Minibinder design against ribosome maturation factor RimM

The target is ribosome maturation factor RimM from Bacteria.

Target sequence: MGSRALRYIGAFVRAHGLRGGLLLRWSPDAPEVEFRQGERIYVGYSAQFARSYTVRWSQRVPRGMLIGLEEVTTRAQAELLLEYGVFVEEERVAALQDAGGWALEEILGCWVVEEESGRVLGTVVDIWLLPANDVWVVETETSYLPLPVVSEVVRRVDPEGRRIEVRLLPGLLEIAEPKRADDRELAEEGVDAD

Starting minibinder sequence: SRDEEMLIMIEIILDLVVQLYIYLMENDRDPGDREEIERVYERVYRELLETFERWLRDPGRREEYFQQILALLKEMLRFFTRMRRKIRRARAQ

Folding the sequences together gives this model.
């Protein structure tokens, strides 16, 4: 079957997490790749019979990658894919190896707004560079919100417009660290605000 | 659904905490820090799994269990963030 050029990159070896996540173990010869939301991968007994799946999220781990698929939302569903091979289109390999993020200066200072409503939450003031995805720290009026840069949260990035659109899932705002009550630089007054 | 959104959020925050844990274990050279980081991570992860099992088995109290899980993750996130800041300052020297 030379007409479909798929590259074997590893196998799903374990269900992971609460919503059908899958642990991909890299093949020894696999290129190091990254997946953005929406990337198509192929899963099956062999390349010829593999079915396409859409990546919802991915996260690098020491010997592989954790992956969520749009079509796989429960642990039971994930278990049906165990021991299957995982493939990507050969022409996509170079792009997947180059799937970099934005430069820091492109993101710092961007306005962060709620999708649909356009409500302004704050601006990006810091970035944490982590193994699988970055965190953009958003300064709101009252807090610092460590925004995980994942597709479920970050919905659109427009660096030229200096605008980032996010979805406010339940609990997201609650992980924000409140600004200190006595952070007014009135130390000479000795005010004990707490 | 609301339950699905709670589940998504739990997994996102857990993934964030795991990434911070990995970063700290790769970058913090103080043995006392590392021992404390591991102890906190293992305790909270165990408590999270126990609470999530209750979340699965008791749909009538899922909001309550969600808040319990979120509180655990928030405390660990604050601790790991402080440790990350400590490491970053030391390297800026």
């Amino acid at each position: 079957m030379g007409s479909r050029a798929l590259r074997y990159i590893g196998a799903f070896v374990r269900a992971h997490g609460l919503r059908g996540g899958l642990l991909l173990r890299w093949s020894p010869d696999a290129p190091e790749v990254e997946f953005r939301q929406g990337e198509r991968i192929y899963v099956g007994y062999s390349a010829q019979f593999a079915r396409s799946y859409t990546v919802r999220w991915s996260q690098r781990v020491p010997r592989g990658m954790l992956i969520g698929l749009e079509e796989v939302t429960t642990r039971a569903q994930a278990e049906l894919l165990l021991e299957y091979g995982v493939f990507v289109e050969e022409e996509r390999v170079a792009a997947l190896q180059d799937a970099g993020g934005w430069a820091l200066e492109e993101i710092l200072g961007c306005w962060v707004v709620e999708e649909e409503s356009g409500r302004v939450l704050g601006t990006v003031v810091d970035i944490w560079l982590l193994p699988a995805n970055d965190v953009w720290v958003v300064e709101t009026e009252t807090s610092y919100l460590p925004l995980p840069v994942v597709s479920e949260v970050v919905r659109r990035v427009d660096p030229e417009g200096r605008r980032i659109e996010v979805r406010l899932l339940p609990g997201l705002l609650e992980i924000a660290e409140p600004k200190r009550a006595d952070d007014r630089e009135l130390a000479e007054e000795g005010v004990d605000a707490d | 659904s609301r339950d699905e959104e709670m589940l998504i959020m739990i997994e996102i925050i857990l993934d964030l905490v795991v990434q911070l844990y990995i970063y700290l274990m790769e970058n913090d050279r103080d043995p006392g820090d590392r021992e404390e980081i591991e102890r906190v991570y293992e305790r909270v992860y165990r408590e999270l799994l126990e609470t999530f099992e209750r979340w699965l088995r008791d749909p009538g109290r899922r909001e309550e269990y969600f808040q319990q899980i979120l509180a655990l993750l928030k405390e660990m996130l604050r601790f790991f963030t402080r440790m990350r800041r400590k490491i970053r300052r030391a390297r800026a020297q």

All structures and binding outcomes described here were computed by models; none was measured at the bench.

Trial 1. Two mutations were made together in the starting design, which served as the first running best: p.Arg2Ile, near the start of the binder's helix 1, and p.Lys74Arg, midway along its helix 3. Carrying p.Arg2Ile and p.Lys74Arg, the binder is probably a stronger binder than the running best. Arg2 had lain against the target's Pro170, and Ile2 kept that contact. Lys74 had used its side chain to hydrogen-bond to the backbone of the target's Glu174 while also resting against that residue. Arg74 lost the hydrogen bond but lay against both Glu174 and Ile175. Elsewhere, binder Gln19 gained a contact with target Pro131. A plausible reason is that isoleucine, being nonpolar, suits a proline surface better than a charged side chain does, but the two mutations were not separated and neither can be credited alone. Both were carried forward, so the running best now had Ile2 and Arg74.

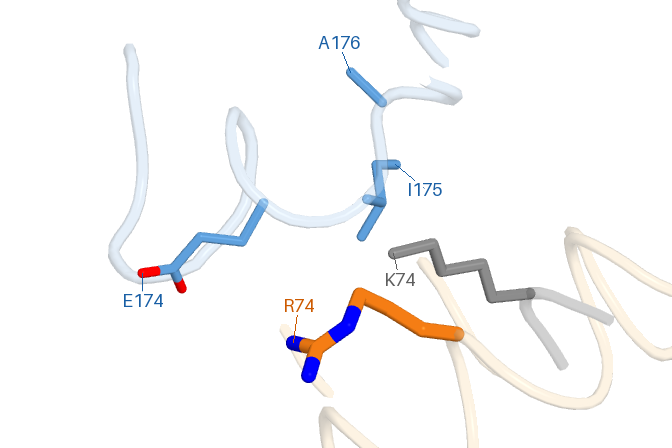
Close-up of p.Lys74Arg with target residues Glu174, Ile175 and Ala176; the old side chain is gray, the new one orange and the target's residues blue. In every panel, a dashed line is a polar contact in that particular model; only those that persist from model to model count as bonds in the text.

Trial 2. The mutation was p.Val18Ile, in the second half of helix 1. Mutant p.Val18Ile; the predicted target binding was preserved. Val18 had made no lasting contact with the target, and the longer Ile18 only grazed His16, on a target strand. Gln19, next door in the binder, lost its contact with Pro131. One nonpolar side chain had replaced another at a place that touched little before or after, which probably explains the flat result. The running best kept Val18.

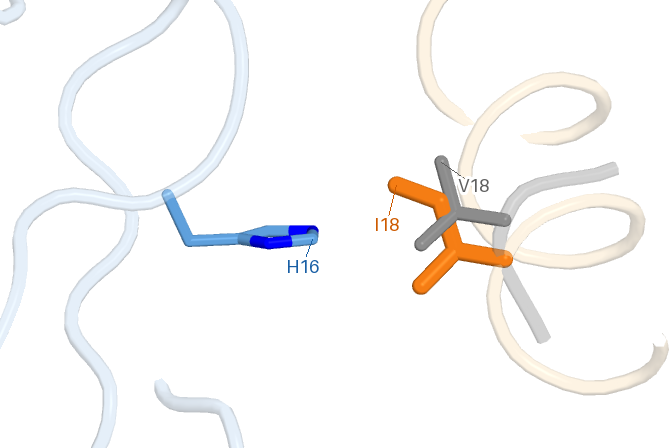
Close-up of p.Val18Ile with target residue His16.

Trial 3. The mutation was p.Ile22Ala, further along helix 1. What the p.Ile22Ala variant does to predicted binding, relative to the running best, is essentially nothing. Ile22 had touched the target's Pro131 only lightly, and the much smaller Ala22 did not reach the target reliably. Binder Ile12 also lost its contact with target Glu152. The likely reading is that so slight a contact at position 22 had little to give up. Ile22 stayed in the running best.

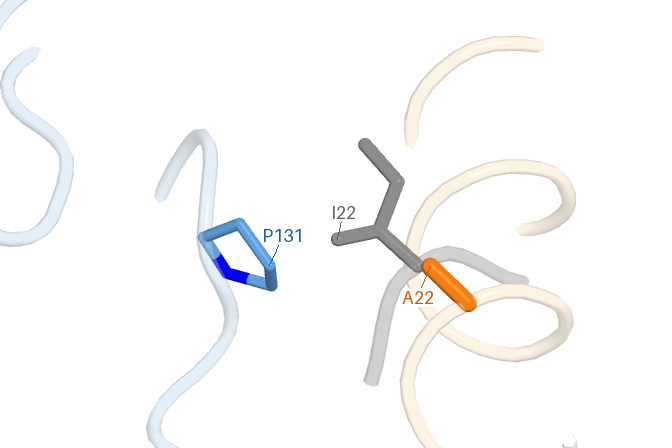
Close-up of p.Ile22Ala with target residue Pro131.

Trial 4. The mutation was p.Asp15Ser, in the middle of helix 1. The model suggests that p.Asp15Ser leaves affinity for the target where it was. Asp15 had hydrogen-bonded to the target's His16 and lain against it. The shorter, uncharged Ser15 gave up both interactions and made only a faint contact with Asn133, in a target loop. Binder Met9 lost its contact with target Gly171 as well. The inference is that the hydrogen bond to His16 was not essential to the predicted binding. Asp15 was retained.

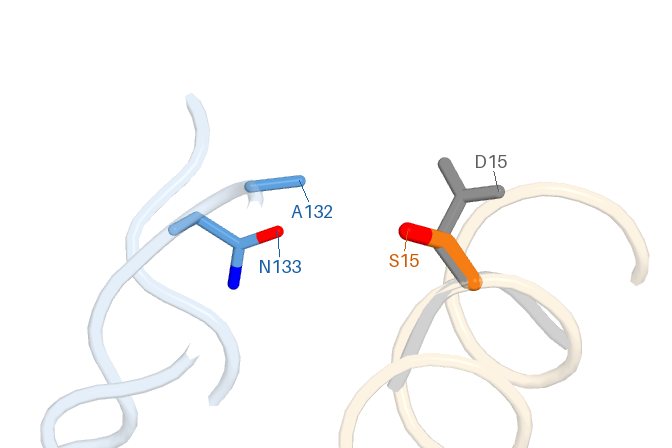
Close-up of p.Asp15Ser, with the old binder laid onto the new pose, and target residues Ala132 and Asn133.

Trial 5. The mutation was p.Leu70Phe, in helix 3. From what the model says, p.Leu70Phe likely has no effect on binding. Leu70 had lain against Gly171, in a target loop, and Phe70 did the same. The larger aromatic ring brought no further target contact of its own, and Met9 lost its contact with Gly171. Both side chains are nonpolar and met the same target residue, so a similar result is unsurprising. The running best kept Leu70.

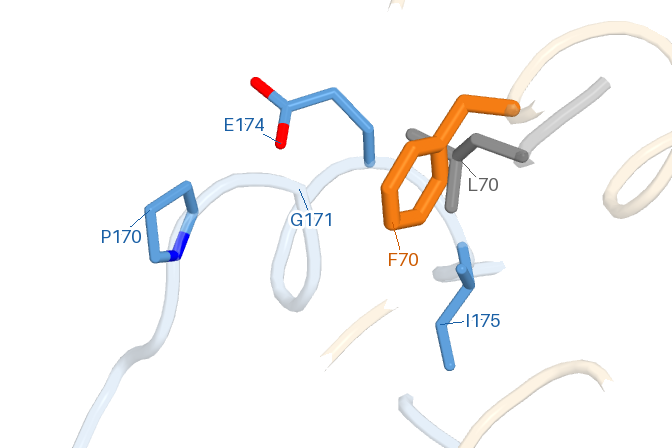
Close-up of p.Leu70Phe with target residues Pro170, Gly171, Glu174 and Ile175.

Trial 6. The mutation was p.Ile8Leu, in the first half of helix 1. Within the binder, the p.Ile8Leu change does not alter its predicted affinity for the target. Ile8 had rested against Glu152, in a target loop; Leu8 kept that contact and added one with Leu169. These two side chains have the same atoms in a different branching pattern, so the swap preserved both size and nonpolar character. The extra contact with Leu169 apparently counted for little. Ile8 remained in the running best.

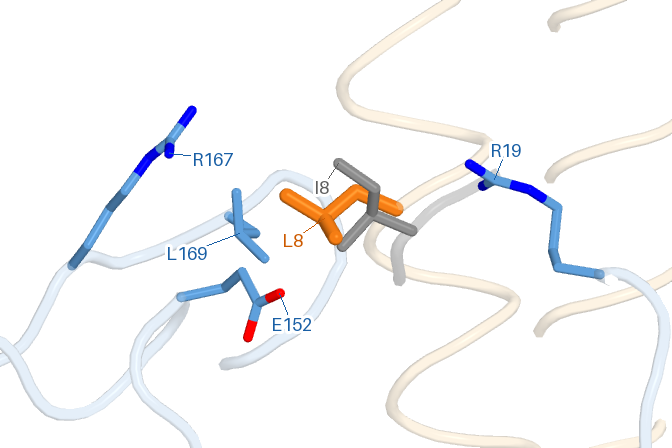
Close-up of p.Ile8Leu with target residues Arg19, Glu152, Arg167 and Leu169.

Trial 7. The mutation was p.Arg88Lys, near the far end of helix 3. Carrying p.Arg88Lys, the binder is probably no different a binder from the running best. Arg88 had formed salt bridges with the target's Glu188 and Asp192, lain against both, and used its side chain to hydrogen-bond to the backbone of Val191. Lys88 formed salt bridges with Asp192 and Asp194 and stayed in contact with Asp192. The positive charge therefore still met acidic residues near the end of the target chain, which may be why the exchange was tolerated. The running best kept Arg88.

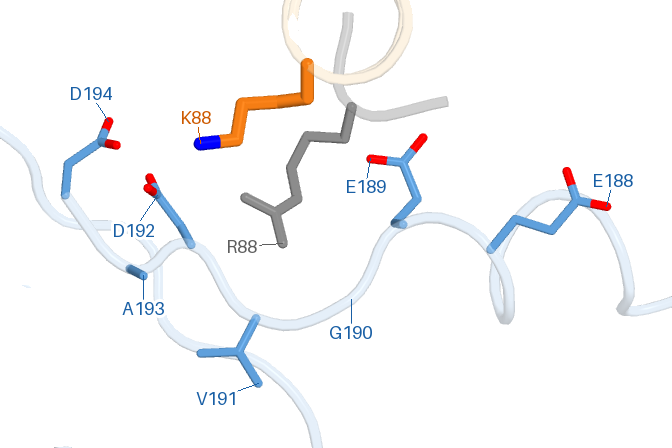
Close-up of p.Arg88Lys with target residues Glu188, Glu189, Gly190, Val191, Asp192, Ala193 and Asp194.

Trial 8. The mutation was p.Arg74Tyr, at one of the helix 3 positions changed earlier. Mutant p.Arg74Tyr; the predicted target binding diminished. Arg74 had lain against Glu174 and Ile175 on the target. Tyr74 kept both contacts, and its side chain added a hydrogen bond to the backbone of Gly171. Binder Ile22 gained a contact with Pro131, while Glu5 lost one with Leu169. On a simple tally the new side chain looked at least as well placed as the old, so the contacts do not explain the drop. Arg74 was retained.

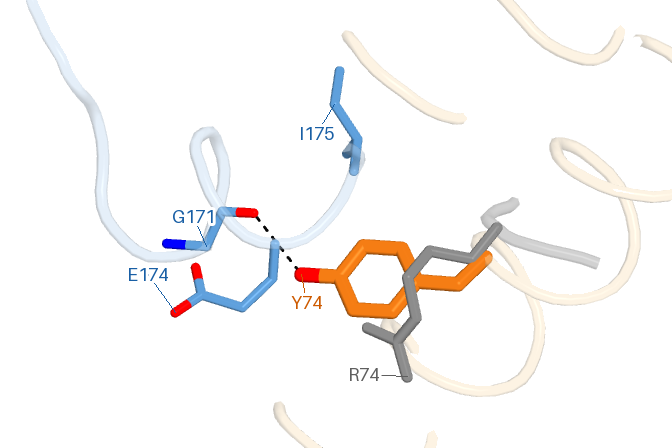
Close-up of p.Arg74Tyr with target residues Gly171, Glu174 and Ile175.

Trial 9. The mutation was p.Asp15Asn, returning to the middle of helix 1. What the p.Asp15Asn variant does to predicted binding, relative to the running best, is reduce it. Asp15 had hydrogen-bonded to target His16 and rested against it. Asn15 still hydrogen-bonded to His16, lay against Trp57 and Gln59, and made a further hydrogen bond to Gln59 through its own backbone. Nearby in the binder, Glu11 gained a hydrogen bond and packing with Trp57, and Ile12 reached Val153. Gln19, however, lost both its contact with Pro131 and its side-chain hydrogen bond to the backbone of Asn133. Those losses may have outweighed the gains, though this is tentative. The running best kept Asp15.

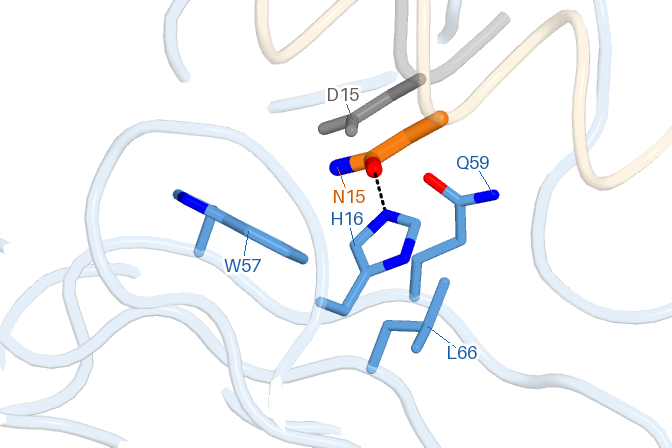
Close-up of p.Asp15Asn with target residues His16, Trp57, Gln59 and Leu66.

Trial 10. Two mutations were made together: p.Glu11Lys, on helix 1, and p.Arg91Gln, close to the binder's C-terminal end. The model suggests that p.Glu11Lys with p.Arg91Gln leaves affinity for the target where it was. Glu11 had lain against Gly17, Leu18 and Arg19 of the target, with its side chain hydrogen-bonded to the backbone of Leu18. Lys11 held no lasting contact, perhaps because its positive charge was unwelcome near Arg19. Arg91 had been free of the target, whereas Gln91 rested against Trp57. The binder also settled in a somewhat different position: Asn27 hydrogen-bonded to Gln37, and Arg88 hydrogen-bonded to the backbone of Ser58 through its side chain and to Gln59 through its backbone. The separate effects of the two mutations remain unknown. Neither was carried forward.

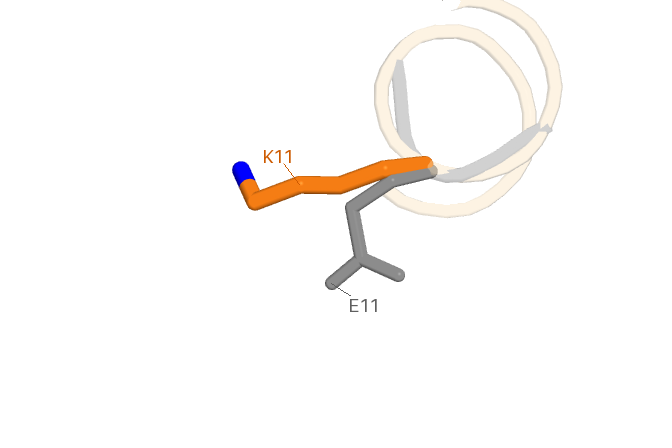
Close-up of p.Glu11Lys, with the old binder laid onto the new pose; no target residue is close enough to be drawn.

Trial 11. The mutation was p.Arg74His, again in the middle of helix 3. From what the model says, p.Arg74His likely diminishes binding, and by a large margin. Arg74 had rested firmly against target Glu174 and Ile175; His74 made only marginal contact with them. Binder Arg78 also lost a side-chain hydrogen bond to the backbone of Ala176, while Ile22 gained a contact with Pro131. The interface was thinner around position 74, but these changes do not account for so large a fall. The running best kept Arg74.

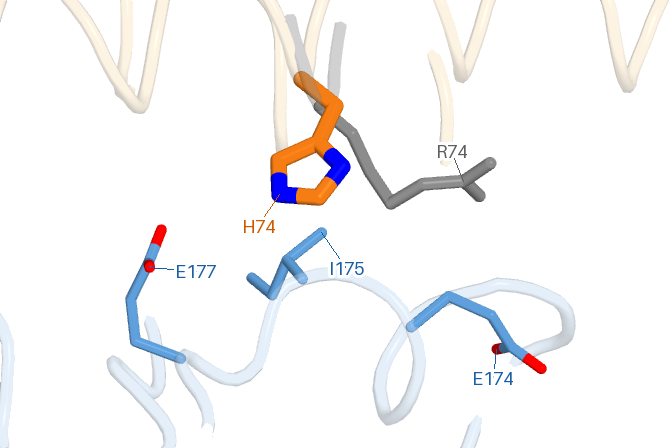
Close-up of p.Arg74His with target residues Glu174, Ile175 and Glu177.

Trial 12. The mutation was p.Glu5Tyr, near the start of helix 1. Within the binder, the p.Glu5Tyr change decreases its predicted affinity for the target. Glu5 had formed a salt bridge with the target's Arg167 and lain against Leu169 and Pro170. Tyr5 kept the two packing contacts but, having no negative charge, could not replace the salt bridge. The binder's placement on the target moved as well. Loss of the charge pairing with Arg167 is the likeliest reason for the decline. Glu5 stayed.

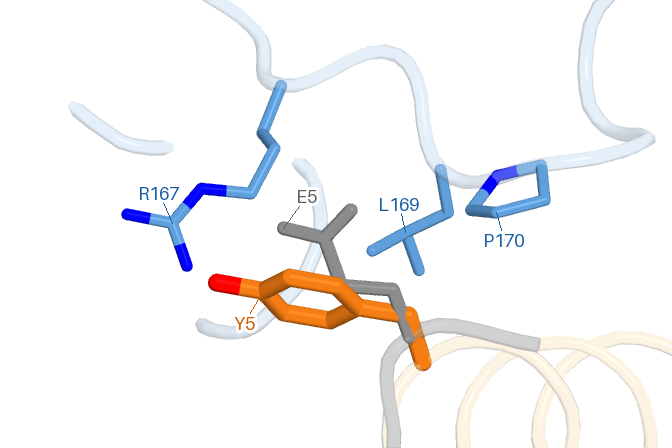
Close-up of p.Glu5Tyr with target residues Arg167, Leu169 and Pro170.

Trial 13. The mutation was p.Arg74Ala, a third replacement of Arg74. Carrying p.Arg74Ala, the binder is probably no different a binder from the running best. Arg74 had lain against Glu174 and Ile175, and the small Ala74 met neither dependably. Met9, on helix 1, gained a contact with Ile175, which may have compensated in part. Since alanine also lacks the positive charge and the reach of arginine, losing those features cannot by itself explain the poorer predictions for tyrosine and histidine. Arg74 remained in the running best.

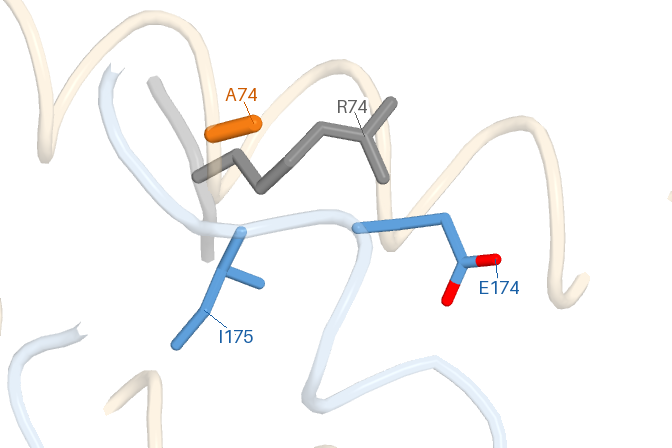
Close-up of p.Arg74Ala with target residues Glu174 and Ile175.

Trial 14. The mutation was p.Met9Phe, in the first half of helix 1. Mutant p.Met9Phe; the predicted target binding was greatly enhanced. Met9 had lain against the target's Leu169, Gly171 and Leu172. Phe9 kept all three contacts and added Ile175. Elsewhere in the binder, Ile22 gained Pro131, Leu73 gained Ile175 and Leu77 gained Trp128, while Glu5 lost Leu169, Ile12 lost Glu152 and Ile13 lost Ile175. The probable reason is that the bulky, nonpolar aromatic ring filled this largely nonpolar patch better than methionine had. The mutation was carried forward, giving a running best with Ile2, Phe9 and Arg74.

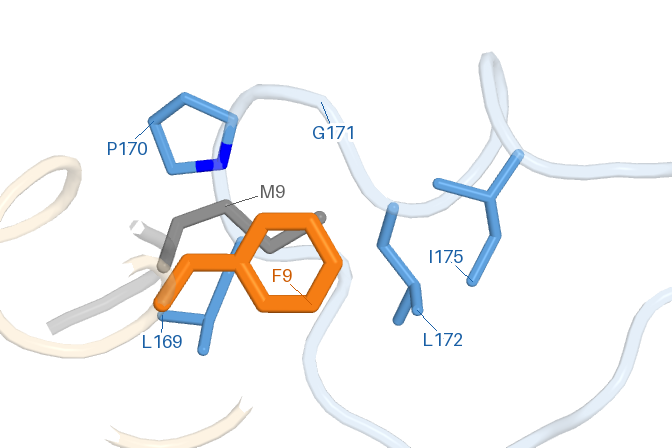
Close-up of p.Met9Phe with target residues Leu169, Pro170, Gly171, Leu172 and Ile175.

Trial 15. Two mutations were made together on helix 1: p.Glu11Lys and p.Glu26Thr, the latter near the helix's end. What the p.Glu11Lys and p.Glu26Thr variant does to predicted binding, relative to the running best, is essentially nothing. In this running best, Glu11 formed a salt bridge with target Arg19; Lys11, with the opposite charge, lost it and found no lasting partner. Glu26 had been clear of the target, and Thr26 only skimmed Gln37. The binder again shifted its position. Arg88 reached Gln59, Arg91 reached Trp57, and the backbone of Ala92 hydrogen-bonded to His16, while Phe80 lost Leu130. These new contacts may have offset the lost salt bridge, but the pair leaves each mutation's own effect unresolved. Neither was kept.

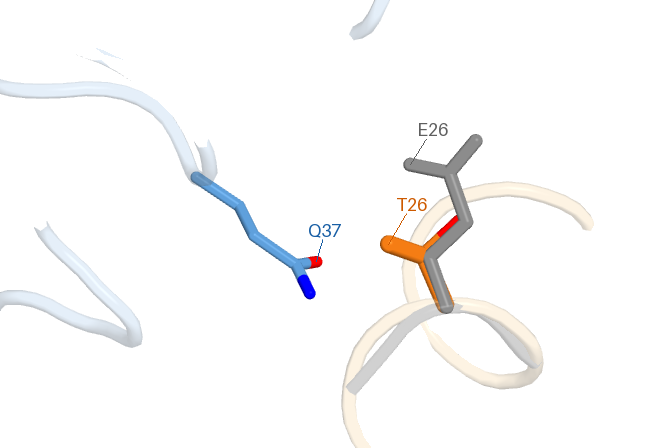
Close-up of p.Glu26Thr, with the old binder laid onto the new pose, and target residue Gln37.

Trial 16. The mutation was p.Asp15Asn, now tested alongside Phe9. The model suggests that p.Asp15Asn leaves affinity for the target where it was. Here Asp15 had formed a salt bridge with Arg19. Asn15, being neutral, gave that up, but hydrogen-bonded to His16 and Gln59 and lay against Trp57, Gln59 and Leu66. The new polar and packing contacts probably made up for the lost charge pairing. This time Gln19 showed no loss of contacts, unlike in the earlier test of the same mutation. The running best kept Asp15.

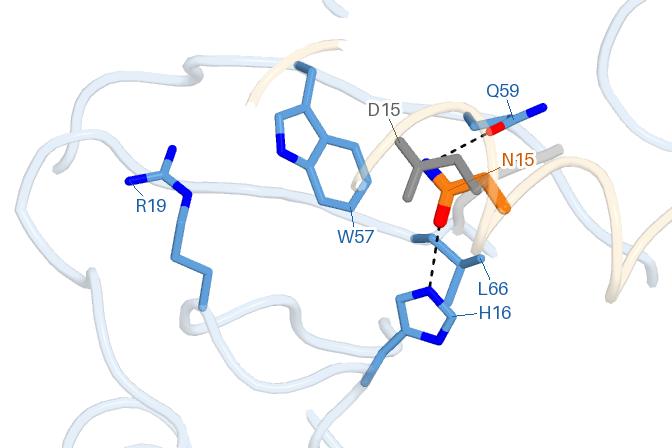
Close-up of p.Asp15Asn with target residues His16, Arg19, Trp57, Gln59 and Leu66.

Trial 17. Two mutations were made together on helix 1: p.Phe9Met, which restored the original residue at position 9, and p.Glu11Lys. From what the model says, p.Phe9Met with p.Glu11Lys likely diminishes binding. Phe9 had lain against Leu169, Gly171, Leu172 and Ile175; Met9 kept only Leu169 and Leu172. Lys11 lost the salt bridge between Glu11 and target Arg19. The binder moved on the target, with Ile2 losing Pro170, Ile22 losing Pro131 and Tyr23 losing Leu130. Ile12 regained Glu152, Ile13 regained Ile175, and the side chain of Arg78 hydrogen-bonded to the backbone of Ala176. Reduced nonpolar contact at position 9 is a likely contributor, but the share due to p.Glu11Lys cannot be separated. Phe9 and Glu11 both stayed.

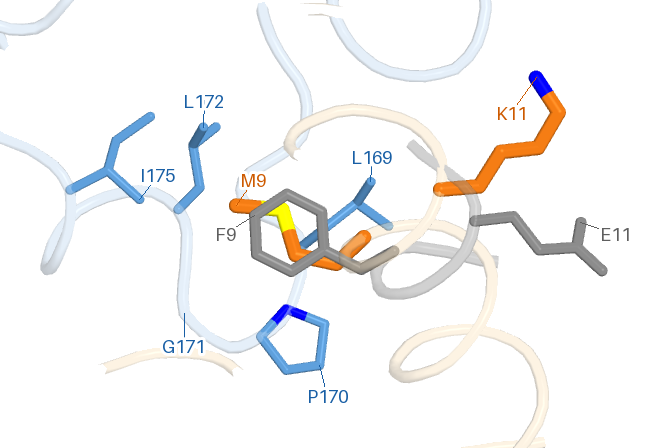
Close-up of p.Phe9Met and p.Glu11Lys, with the old binder laid onto the new pose, and target residues Leu169, Pro170, Gly171, Leu172 and Ile175.

Trial 18. The mutation was p.Leu16Phe, in the middle of helix 1. Within the binder, the p.Leu16Phe change does not alter its predicted affinity for the target. Leu16 had made light contact with target Leu130, Val135 and Pro148. Phe16 rested more fully against Leu130 and Val135 and added Trp128, but no longer met Pro148. The contacts do not show why this fuller packing brought no predicted gain. Leu16 was retained.

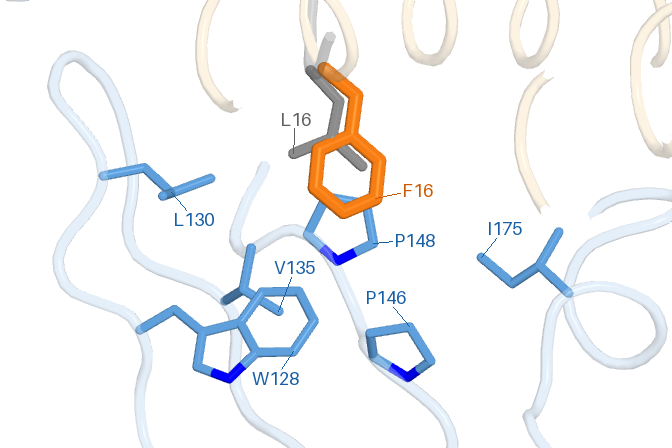
Close-up of p.Leu16Phe with target residues Trp128, Leu130, Val135, Pro146, Pro148 and Ile175.

The overall best was the design from trial 14, which carries p.Arg2Ile, p.Met9Phe and p.Lys74Arg. Its predicted binding was far better than that of the starting design.

Final minibinder sequence: SIDEEMLIFIEIILDLVVQLYIYLMENDRDPGDREEIERVYERVYRELLETFERWLRDPGRREEYFQQILALLREMLRFFTRMRRKIRRARAQ

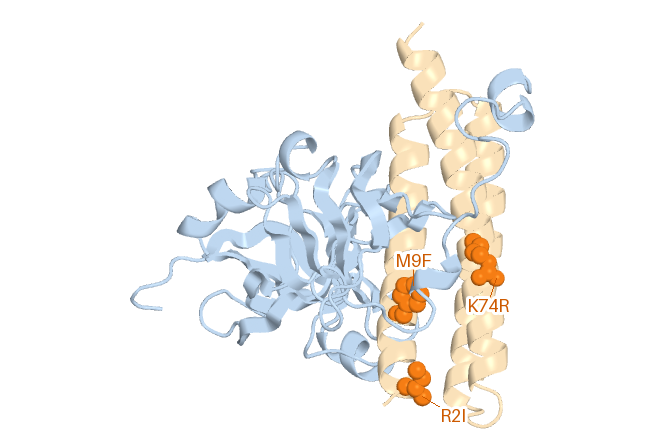
The whole final complex, with the target pale blue, the binder pale orange and the side chains that differ from the start shown as orange spheres.

What this target wants from a binder, as far as the predictions show, is a nonpolar face on helices 1 and 3 with suitably placed polar and charged groups around it. Position 9 gives the clearest lesson. The predictions favor phenylalanine there, against target Leu169, Gly171, Leu172 and Ile175, and returning to methionine was unfavorable, although that test also changed Glu11. Ile2 against Pro170 is a reasonable choice, but its benefit was never separated from that of Arg74. In the final model, Leu20, Tyr23, Leu77 and Phe80 supply further nonpolar or aromatic contacts around target Trp128 and Leu130, so nonpolar side chains seem suited to that region too.

At position 5, the predictions favor a negative charge facing target Arg167; tyrosine kept the packing but not the salt bridge, and fared worse. At position 88, either arginine or lysine was acceptable near the acidic end of the target. Glu11 pairs sensibly with Arg19, yet lysine there was tested only in combinations, two of them neutral, so its own cost is unknown. Gln19 bonds with Ala132 and Asn133 in the final model and seems worth keeping undisturbed, although it was never mutated itself.

Position 74 calls for caution: arginine and alanine were predicted to be equivalent, tyrosine worse and histidine far worse, with no simple rule of charge or size covering all three replacements. Position 15 tolerated serine, while asparagine was unfavorable before Phe9 was present and neutral afterward, so its effect may depend on the surrounding design. Conservative nonpolar changes at positions 8 and 18, and larger aromatic rings at 16 and 70, brought no predicted gain. The predictions therefore favor filling the patch around position 9 and keeping the charge at position 5, and they advise against assuming that extra contacts elsewhere will strengthen binding.